# Fitting a helical minibinder to a PadR family regulator

The site on this PadR family transcriptional regulator, from the TACK group, poses a problem of mixed chemistry. Its helices display aliphatic and aromatic side chains among lysines, arginines and acidic residues. A binder has to cover the greasy surfaces while leaving nearby polar groups either water or a partner.

The target sequence is: MFNTKLKKIILHILRDKGGLHAYGIIKAFNEYTLGYYKPSTGALYPALKSLVEEGMVEEALVDGRKIYRLTDKGRIAISLDTPLQEHIKRVIAKDAPYRELWNIGKTIFSNWDKLDNSRREKVKMLVNEFEIRIREVIEGG

The starting design, a two-helix minibinder of 63 residues, is: NEEISEEGREALLAFARAMALALAQGYRQELIEAGITDEEILDEVTQEAYERLLEIFKEMIDE

Predicted structure:
């Protein structure tokens, strides 16, 4: 029932702004989404309850008001989202030869059933020699 | 415009899964080296990384 994106945005808000009461969270949604998305209280409270039950958010009383804030588990979970995005960006960037390796694989596998046994063995030999030559470069050879 | 045979596509999907898995395990290792030790968190994030990388590679099949 709970919207996974709604829960992630709540975690982001609490990470950036610290502990907030429920109205403060709704207000922060408006700022984060430039007014395009504003959860109702009917959607917000079940999402908060779920995050509390999961151990991601805790309730606290500050000056007599109920405040929601991240637990250590919640801080760890949301802090990993940005490094994951950056890791994926590195994978698809041209800093390393991921595209070239993909292209080699696509060429081989897209044509494999068209190759006779002699050519299949030649492709296997080339791939093996390629790996050996790469290892030599990495090891200074 | 050349059609990839069904067998070729299945092999390319297997290759895509292998690449995505290897890269997701590399990310898992980065997290371990950064001091993340909670196995449930590591498993969850590794699975999410795998799924996202696999989706990217699957899109590249249909290019």
């Amino acid at each position: 029932m709970f919207n996974t994106k709604l829960k992630k945005i709540i975690l982001h808000i609490l990470r950036d702004k610290g502990g907030l009461h429920a109205y403060g969270i709704i207000k922060a949604f408006n700022e984060y989404t430039l007014g395009y998305y504003k959860p109702s209280t009917g959607a917000l409270y079940p999402a908060l309850k779920s995050l509390v039950e999961e151990g991601m958010v805790e309730e606290a009383l500050v000056d007599g008001r109920k405040i929601y804030r991240l637990t250590d588990k919640g801080r760890i979970a949301i802090s990993l989202d940005t490094p994951l995005q950056e890791h994926i960006k590195r994978v698809i960037a041209k800093d390393a030869p991921y595209r070239e390796l993909w292209n080699i694989g696509k060429t081989i596998f897209s044509n494999w059933d068209k190759l006779d046994n002699s050519r299949r063995e030649k492709v296997k030999m080339l791939v093996n020699e390629f790996e050996i030559r790469i290892r030599e470069v990495i090891e200074g050879g | 415009n050349e059609e990839i045979s069904e067998e070729g596509r299945e092999a390319l999907l297997a290759f895509a899964r292998a690449m995505a898995l290897a890269l997701a395990q590399g990310y898992r290792q980065e997290l371990i080296e950064a001091g993340i030790t909670d196995e449930e968190i590591l498993d969850e994030v590794t699975q999410e990384a795998y799924e996202r990388l696999l989706e990217i590679f699957k899109e590249m099949i249909d290019e």

Structures and outcomes here are computed, not measured: each effect reflects how a prediction rates the interface. Every round makes one mutation in the template, meaning the best design so far.

## Round 1: glycine 26 to serine

Predicted affinity with glycine 26 to serine is essentially unaltered. Serine adds a small hydroxyl-bearing side chain to the binder's first helix, but neither residue makes steady contact with the target. The starting design remains the template.

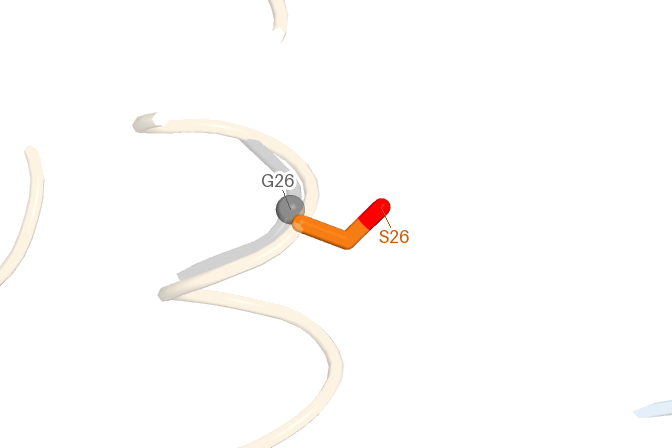
Glycine 26 to serine, with the old side chain gray and the new one orange; target residues, blue in close-ups, are too distant to be drawn here. These views use one predicted model apiece and draw its polar contacts as dashes; the text goes by what most predictions agree on, which may be fewer bonds.

## Round 2: glutamate 63 to glutamine

The thing to know about glutamate 63 to glutamine is that it leaves the predicted interaction much as it was. Charged or neutral, the binder's terminal residue only grazes target Lys106, so its charge seems to matter little. The template keeps glutamate.

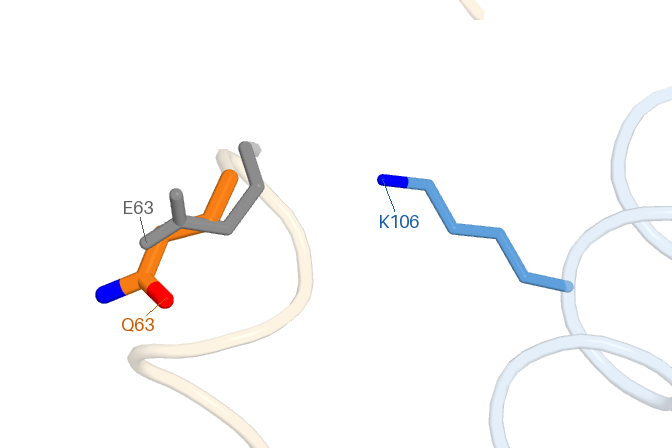
Glutamate 63 to glutamine, with target Lys106.

## Round 3: arginine 52 to histidine

In the model, arginine 52 to histidine renders the binder about as sticky as before. On the binder's second helix, arginine lies against target Leu84 and Ile88, whereas the shorter histidine keeps only Ile88. The pose shifts, and binder Glu30 loses its salt bridge to target Arg90. The contacts do not explain why these losses cost so little. Arginine stays.

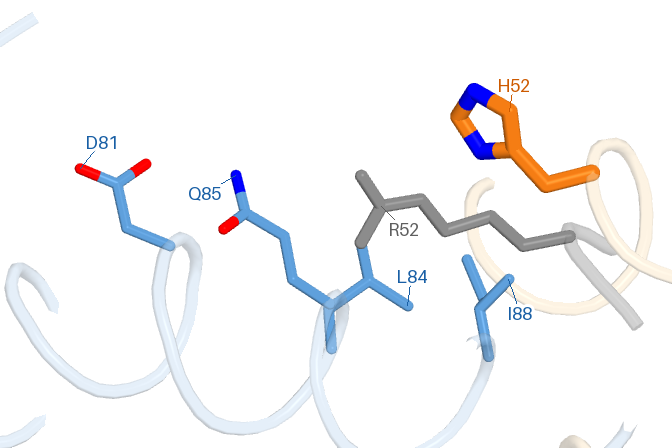
Arginine 52 to histidine, with target Asp81, Leu84, Gln85 and Ile88.

## Round 4: glutamate 7 to aspartate

Once glutamate 7 is changed to aspartate, the predicted interaction persists largely unaltered. This side chain, early in the binder's first helix, becomes shorter but still holds a negative charge near the negative target Asp113. The template is unchanged.

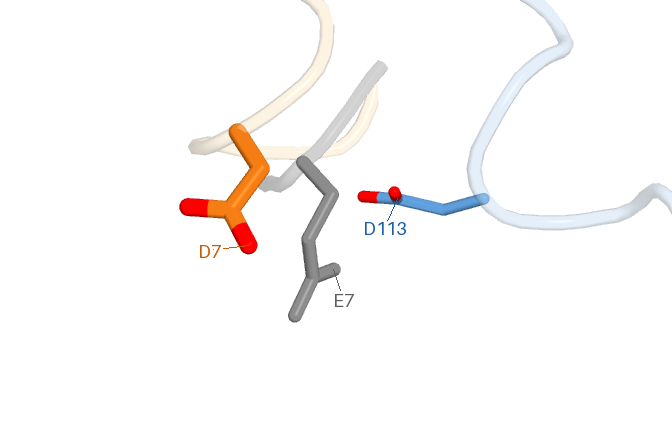
Glutamate 7 to aspartate, with target Asp113.

## Round 5: glutamate 44 to phenylalanine

Predicted affinity with glutamate 44 to phenylalanine is improved. The glutamate, on the binder's second helix, has no steady partner. Phenylalanine nestles against target Leu11, Leu51, Glu54, Met56 and Ala77. This mostly nonpolar pocket, with one acidic member, plausibly suits a hydrophobic ring better than a carboxylate.

Elsewhere, binder Asp38 and Glu40 now meet target Lys73, with Asp38 forming a salt bridge. In exchange, binder Leu23 loses its backbone hydrogen bond to target His87, binder Tyr27 loses its bond to the backbone of target Leu80, and binder Leu53 leaves target Val91. Phe44 joins the template.

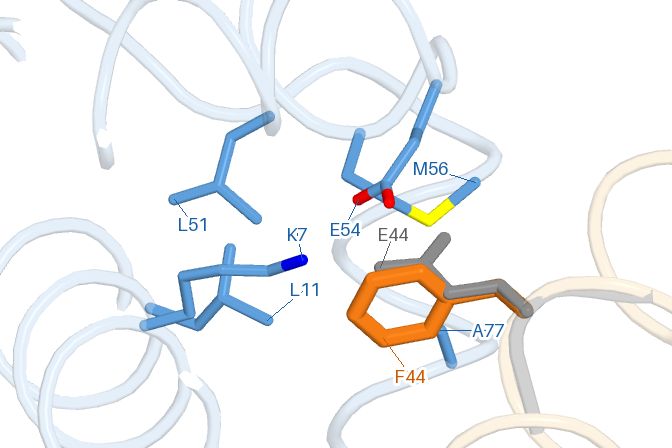
Glutamate 44 to phenylalanine, with the old binder laid onto the new pose and target Lys7, Leu11, Leu51, Glu54, Met56 and Ala77 drawn.

## Round 6: glutamate 7 to glutamine

What matters about glutamate 7 to glutamine is that it leaves predicted binding about the same. The neutral amide removes the like-charge pairing with target Asp113 but finds no steady contact, while binder Ile36 gains contact with target Leu80. Since glutamate, aspartate and glutamine fare alike, the repulsion is probably minor. Glutamate stays.

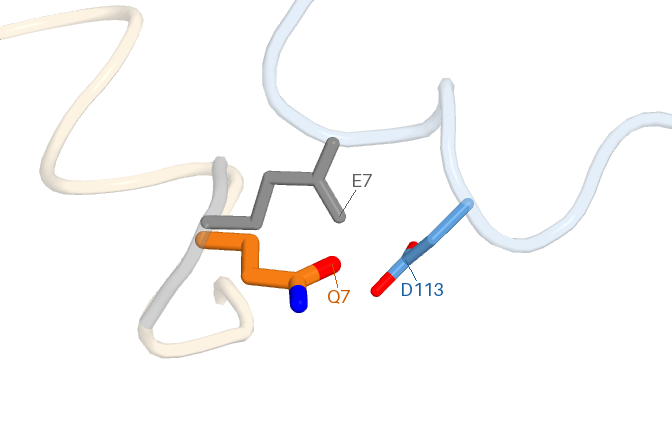
Glutamate 7 to glutamine, with target Asp113.

## Round 7: glycine 26 to serine

On the Phe44 template, glycine 26 to serine renders the modelled binder neither noticeably more nor less sticky. Binder Leu31 picks up target Leu80, but position 26 has no lasting partner with either residue. The mutation is not carried forward.

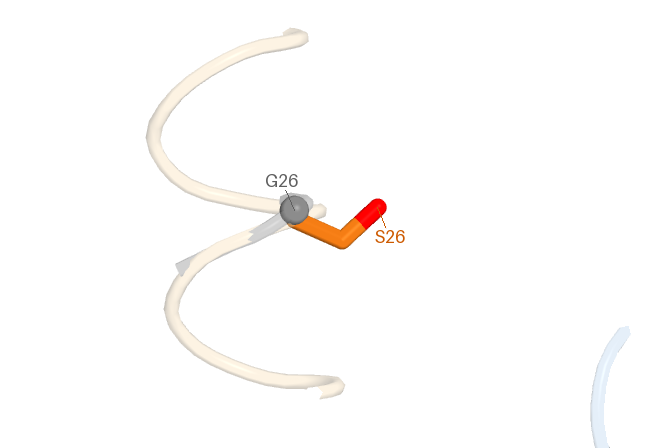
Glycine 26 to serine, with no target residue near enough to draw.

## Round 8: leucine 53 to tyrosine

Once leucine 53 is changed to tyrosine, the predicted interaction strengthens greatly. Leucine, on the binder's second helix, touches only target Ile88. Tyrosine spans target His87, Ile88 and Val91 and hydrogen bonds to His87. The likely advantage is its dual character: a ring to cover nonpolar surface and a hydroxyl to pair with histidine.

The binder's first helix also gains. Its Phe15 meets target Leu101, its Leu31 meets target Leu80, and its Tyr27 recovers the hydrogen bond to the Leu80 backbone. The template now carries Phe44 and Tyr53.

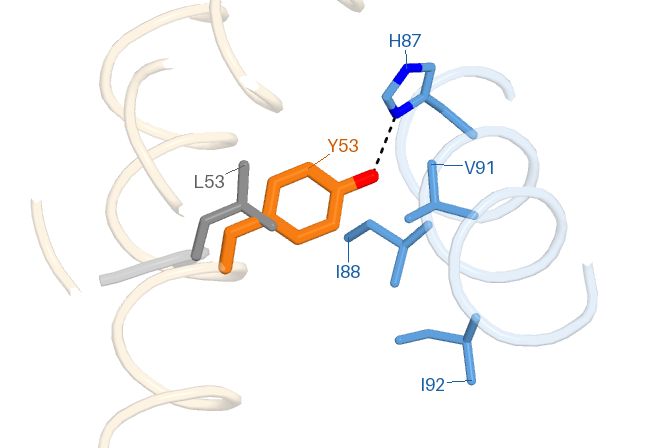
Leucine 53 to tyrosine, with target His87, Ile88, Val91 and Ile92.

## Round 9: glycine 26 to serine

Predicted affinity with glycine 26 to serine is improved on this template. Binder Gly26 now brushes target His87, and serine turns that proximity into a hydrogen bond. Binder Tyr53 adds a bond to the His87 backbone, although binder Phe15 loses target Leu101.

The same mutation is neutral in rounds 1 and 7, which suggests that Tyr53 brings the histidine within the serine's reach. A mutation's value can depend on its neighbors. Ser26 is carried forward with Phe44 and Tyr53.

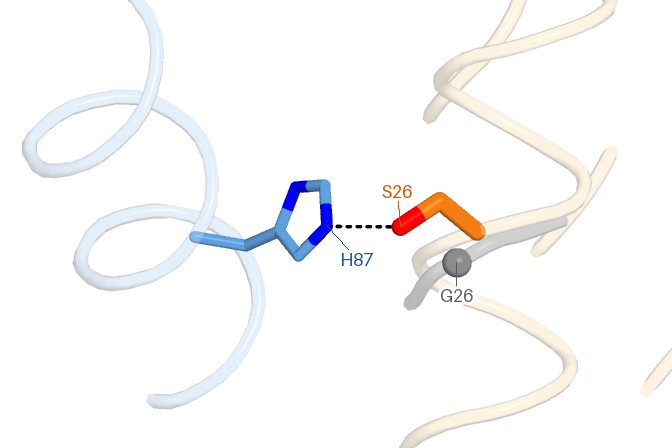
Glycine 26 to serine, with target His87.

## Round 10: glutamate 55 to arginine

The thing to know about glutamate 55 to arginine is that it hardly changes the computed interaction. Glutamate, on the binder's second helix, only skims target Lys5, and arginine has no steady partner. The position seems too peripheral for charge reversal to register, and the template stands.

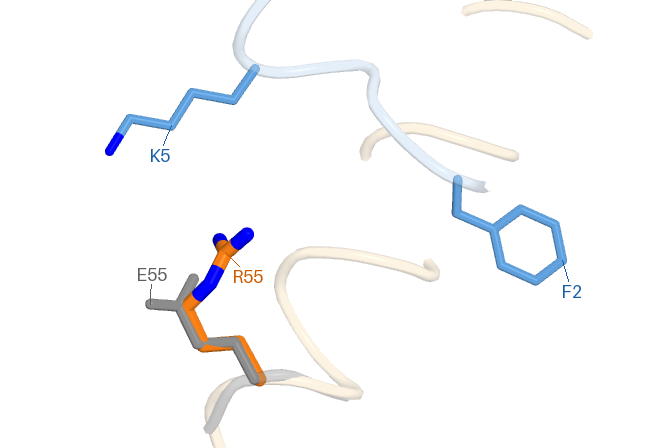
Glutamate 55 to arginine, with target Phe2 and Lys5.

## Round 11: aspartate 38 to histidine

In the prediction, aspartate 38 to histidine renders the binder far less sticky. From the loop between the binder's helices, aspartate rests against target Lys73 and forms a salt bridge with it. The variant cannot be placed reliably, so its contacts are unknown. Losing the negative charge is a plausible cause, as is disturbing the loop. Aspartate stays.

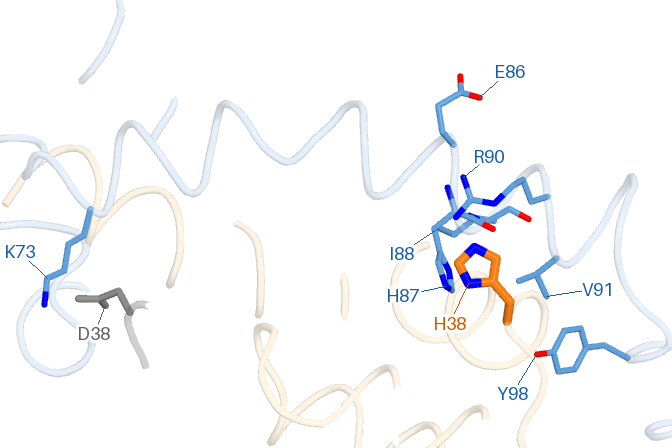
Aspartate 38 to histidine, with the variant laid onto the template's pose and target Lys73, Glu86, His87, Ile88, Arg90, Val91 and Tyr98 drawn.

## Round 12: leucine 23 to phenylalanine

Once leucine 23 is changed to phenylalanine, the predicted interaction weakens sharply. Leucine, on the binder's first helix, sits against target Val91. No trustworthy arrangement emerges for the variant, so contacts cannot settle the cause. The larger, rigid ring may crowd a region that binder Tyr53 also occupies. The template keeps leucine.

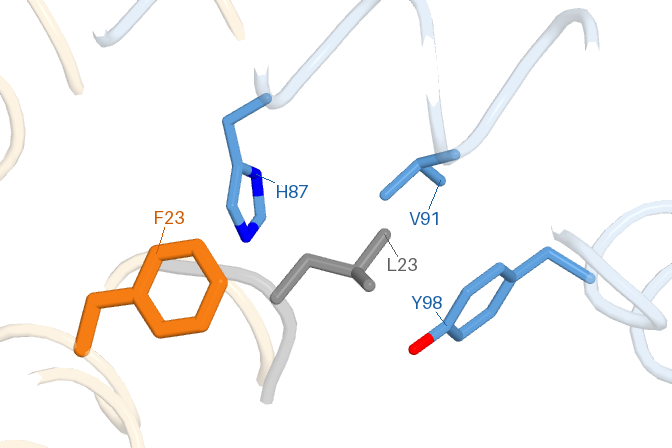
Leucine 23 to phenylalanine, with the variant laid onto the template's pose and target His87, Val91 and Tyr98 drawn.

## Round 13: phenylalanine 44 to methionine

Predicted affinity with phenylalanine 44 to methionine is compromised. In this template, the ring touches target Lys7 and Lys8 as well as its round 5 partners. Methionine keeps both lysines, Leu11 and Met56, but misses Leu51, Glu54 and Ala77. Binder Val45 also loses target Ala77, while binder Glu40 gains target Glu54. A slender, flexible chain apparently fills the pocket less well than a broad ring. Phenylalanine stays.

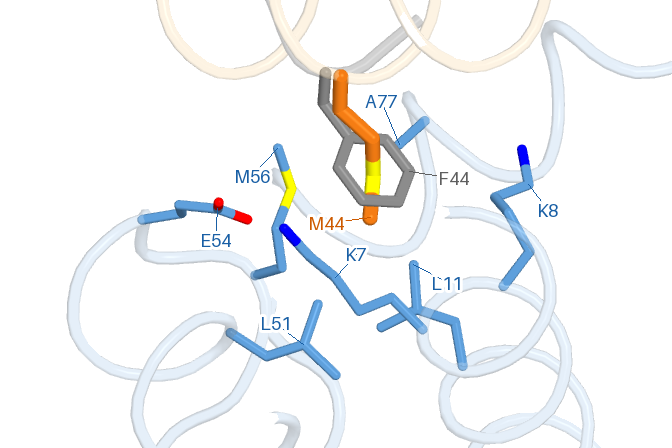
Phenylalanine 44 to methionine, with target Lys7, Lys8, Leu11, Leu51, Glu54, Met56 and Ala77.

## Round 14: glutamate 48 to tryptophan

What matters about glutamate 48 to tryptophan is that it weakens the predicted interaction. Glutamate, on the binder's second helix, lies against target Thr4, Lys8 and Leu84 and forms a salt bridge with Lys8, despite the like charge of nearby target Asp81. Tryptophan touches target Thr4, Lys8, Ile78 and Asp81 but cannot supply the bridge.

Binder Ala49 gains target Leu84, while binder Phe44 loses target Lys7 and Lys8. The lost charge pair and disturbed packing probably outweigh the new contacts. The template keeps glutamate.

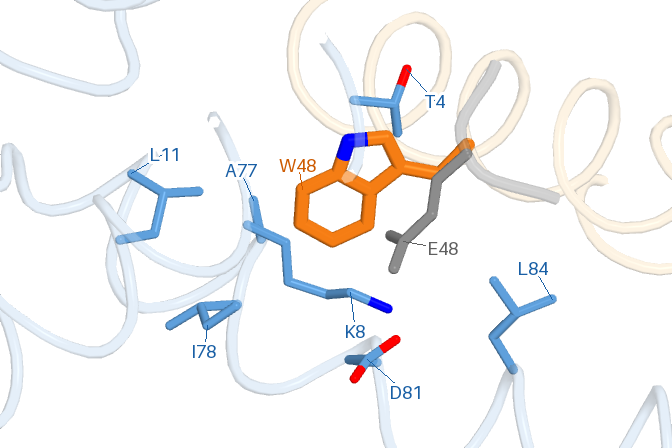
Glutamate 48 to tryptophan, with target Thr4, Lys8, Leu11, Ala77, Ile78, Asp81 and Leu84.

## Round 15: isoleucine 36 to serine

In the model, isoleucine 36 to serine renders the binder much less sticky. Isoleucine, in the binder's connecting loop, presses on target Leu80, which the small, polar serine scarcely reaches. Binder Asp38 loses its packing against target Lys73, and binder Phe44 loses target Lys7 and Lys8, though binder Ala49 gains target Leu84. The isoleucine may therefore help seat this whole end of the binder. It stays in the template.

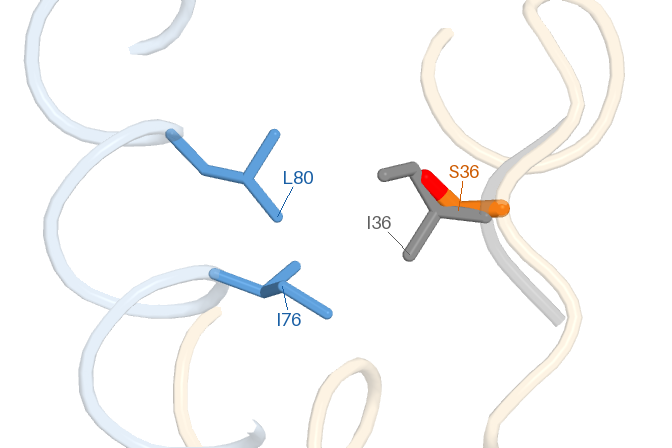
Isoleucine 36 to serine, with target Ile76 and Leu80.

## Round 16: leucine 31 to glycine

Once leucine 31 is changed to glycine, the predicted interaction weakens greatly. Leucine reaches target Leu80 from the binder's first helix, whereas glycine makes no steady contact. A new contact between binder Leu12 and target Phe109 does not compensate. Uncovering Leu80 is a likely cost, and glycine may also loosen the helix. Leucine stays.

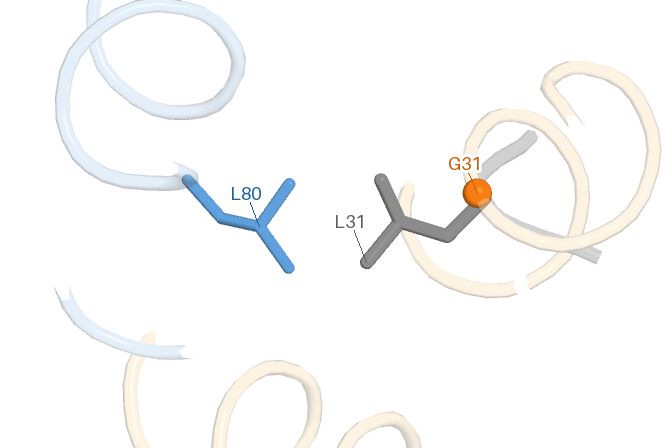
Leucine 31 to glycine, with target Leu80.

## The resulting design

The best design overall is the round 9 template, combining glutamate 44 to phenylalanine, leucine 53 to tyrosine and glycine 26 to serine. It is predicted to bind far better than the start, and its interface is modelled with confidence.

Its sequence is: NEEISEEGREALLAFARAMALALAQSYRQELIEAGITDEEILDFVTQEAYERYLEIFKEMIDE

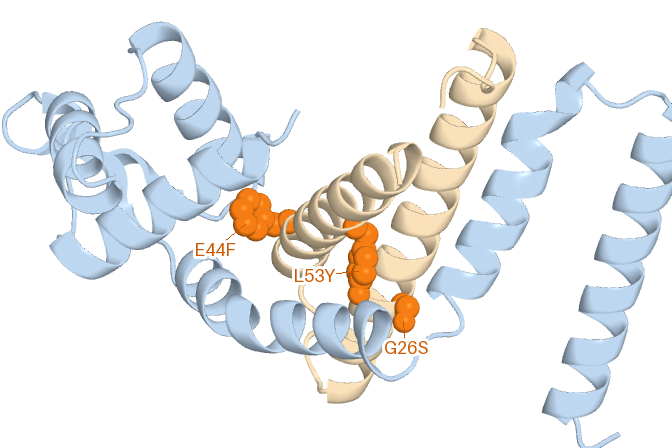
The whole final complex, with the target pale blue, the binder pale orange and the side chains that differ from the start as orange spheres.

## What this target wants from a binder

The predictions favor aromatic rings in particular places: phenylalanine at binder position 44, in the pocket around target Leu11 and Met56, and tyrosine at 53, across target His87, Ile88 and Val91. With that tyrosine present, they favor serine at 26 as another hydrogen-bond partner for His87.

They also favor aliphatic side chains at binder positions 31 and 36 over target Leu80, leucine at 23 against target Val91, and acids at 38 and 48 facing target Lys73 and Lys8. Binder Tyr27 and the hydrophobic cluster around target Trp102, including binder Phe15, Met19 and Phe57, also carry the modelled interface, though no round tests them.

The changes to avoid, by these predictions, are extra bulk at binder position 23, a slimmer or acidic side chain at 44, small residues at 31 or 36, and trading the acids at 38 or 48 for rings. The mutations tried at 7, 52, 55 and 63 make little computed difference.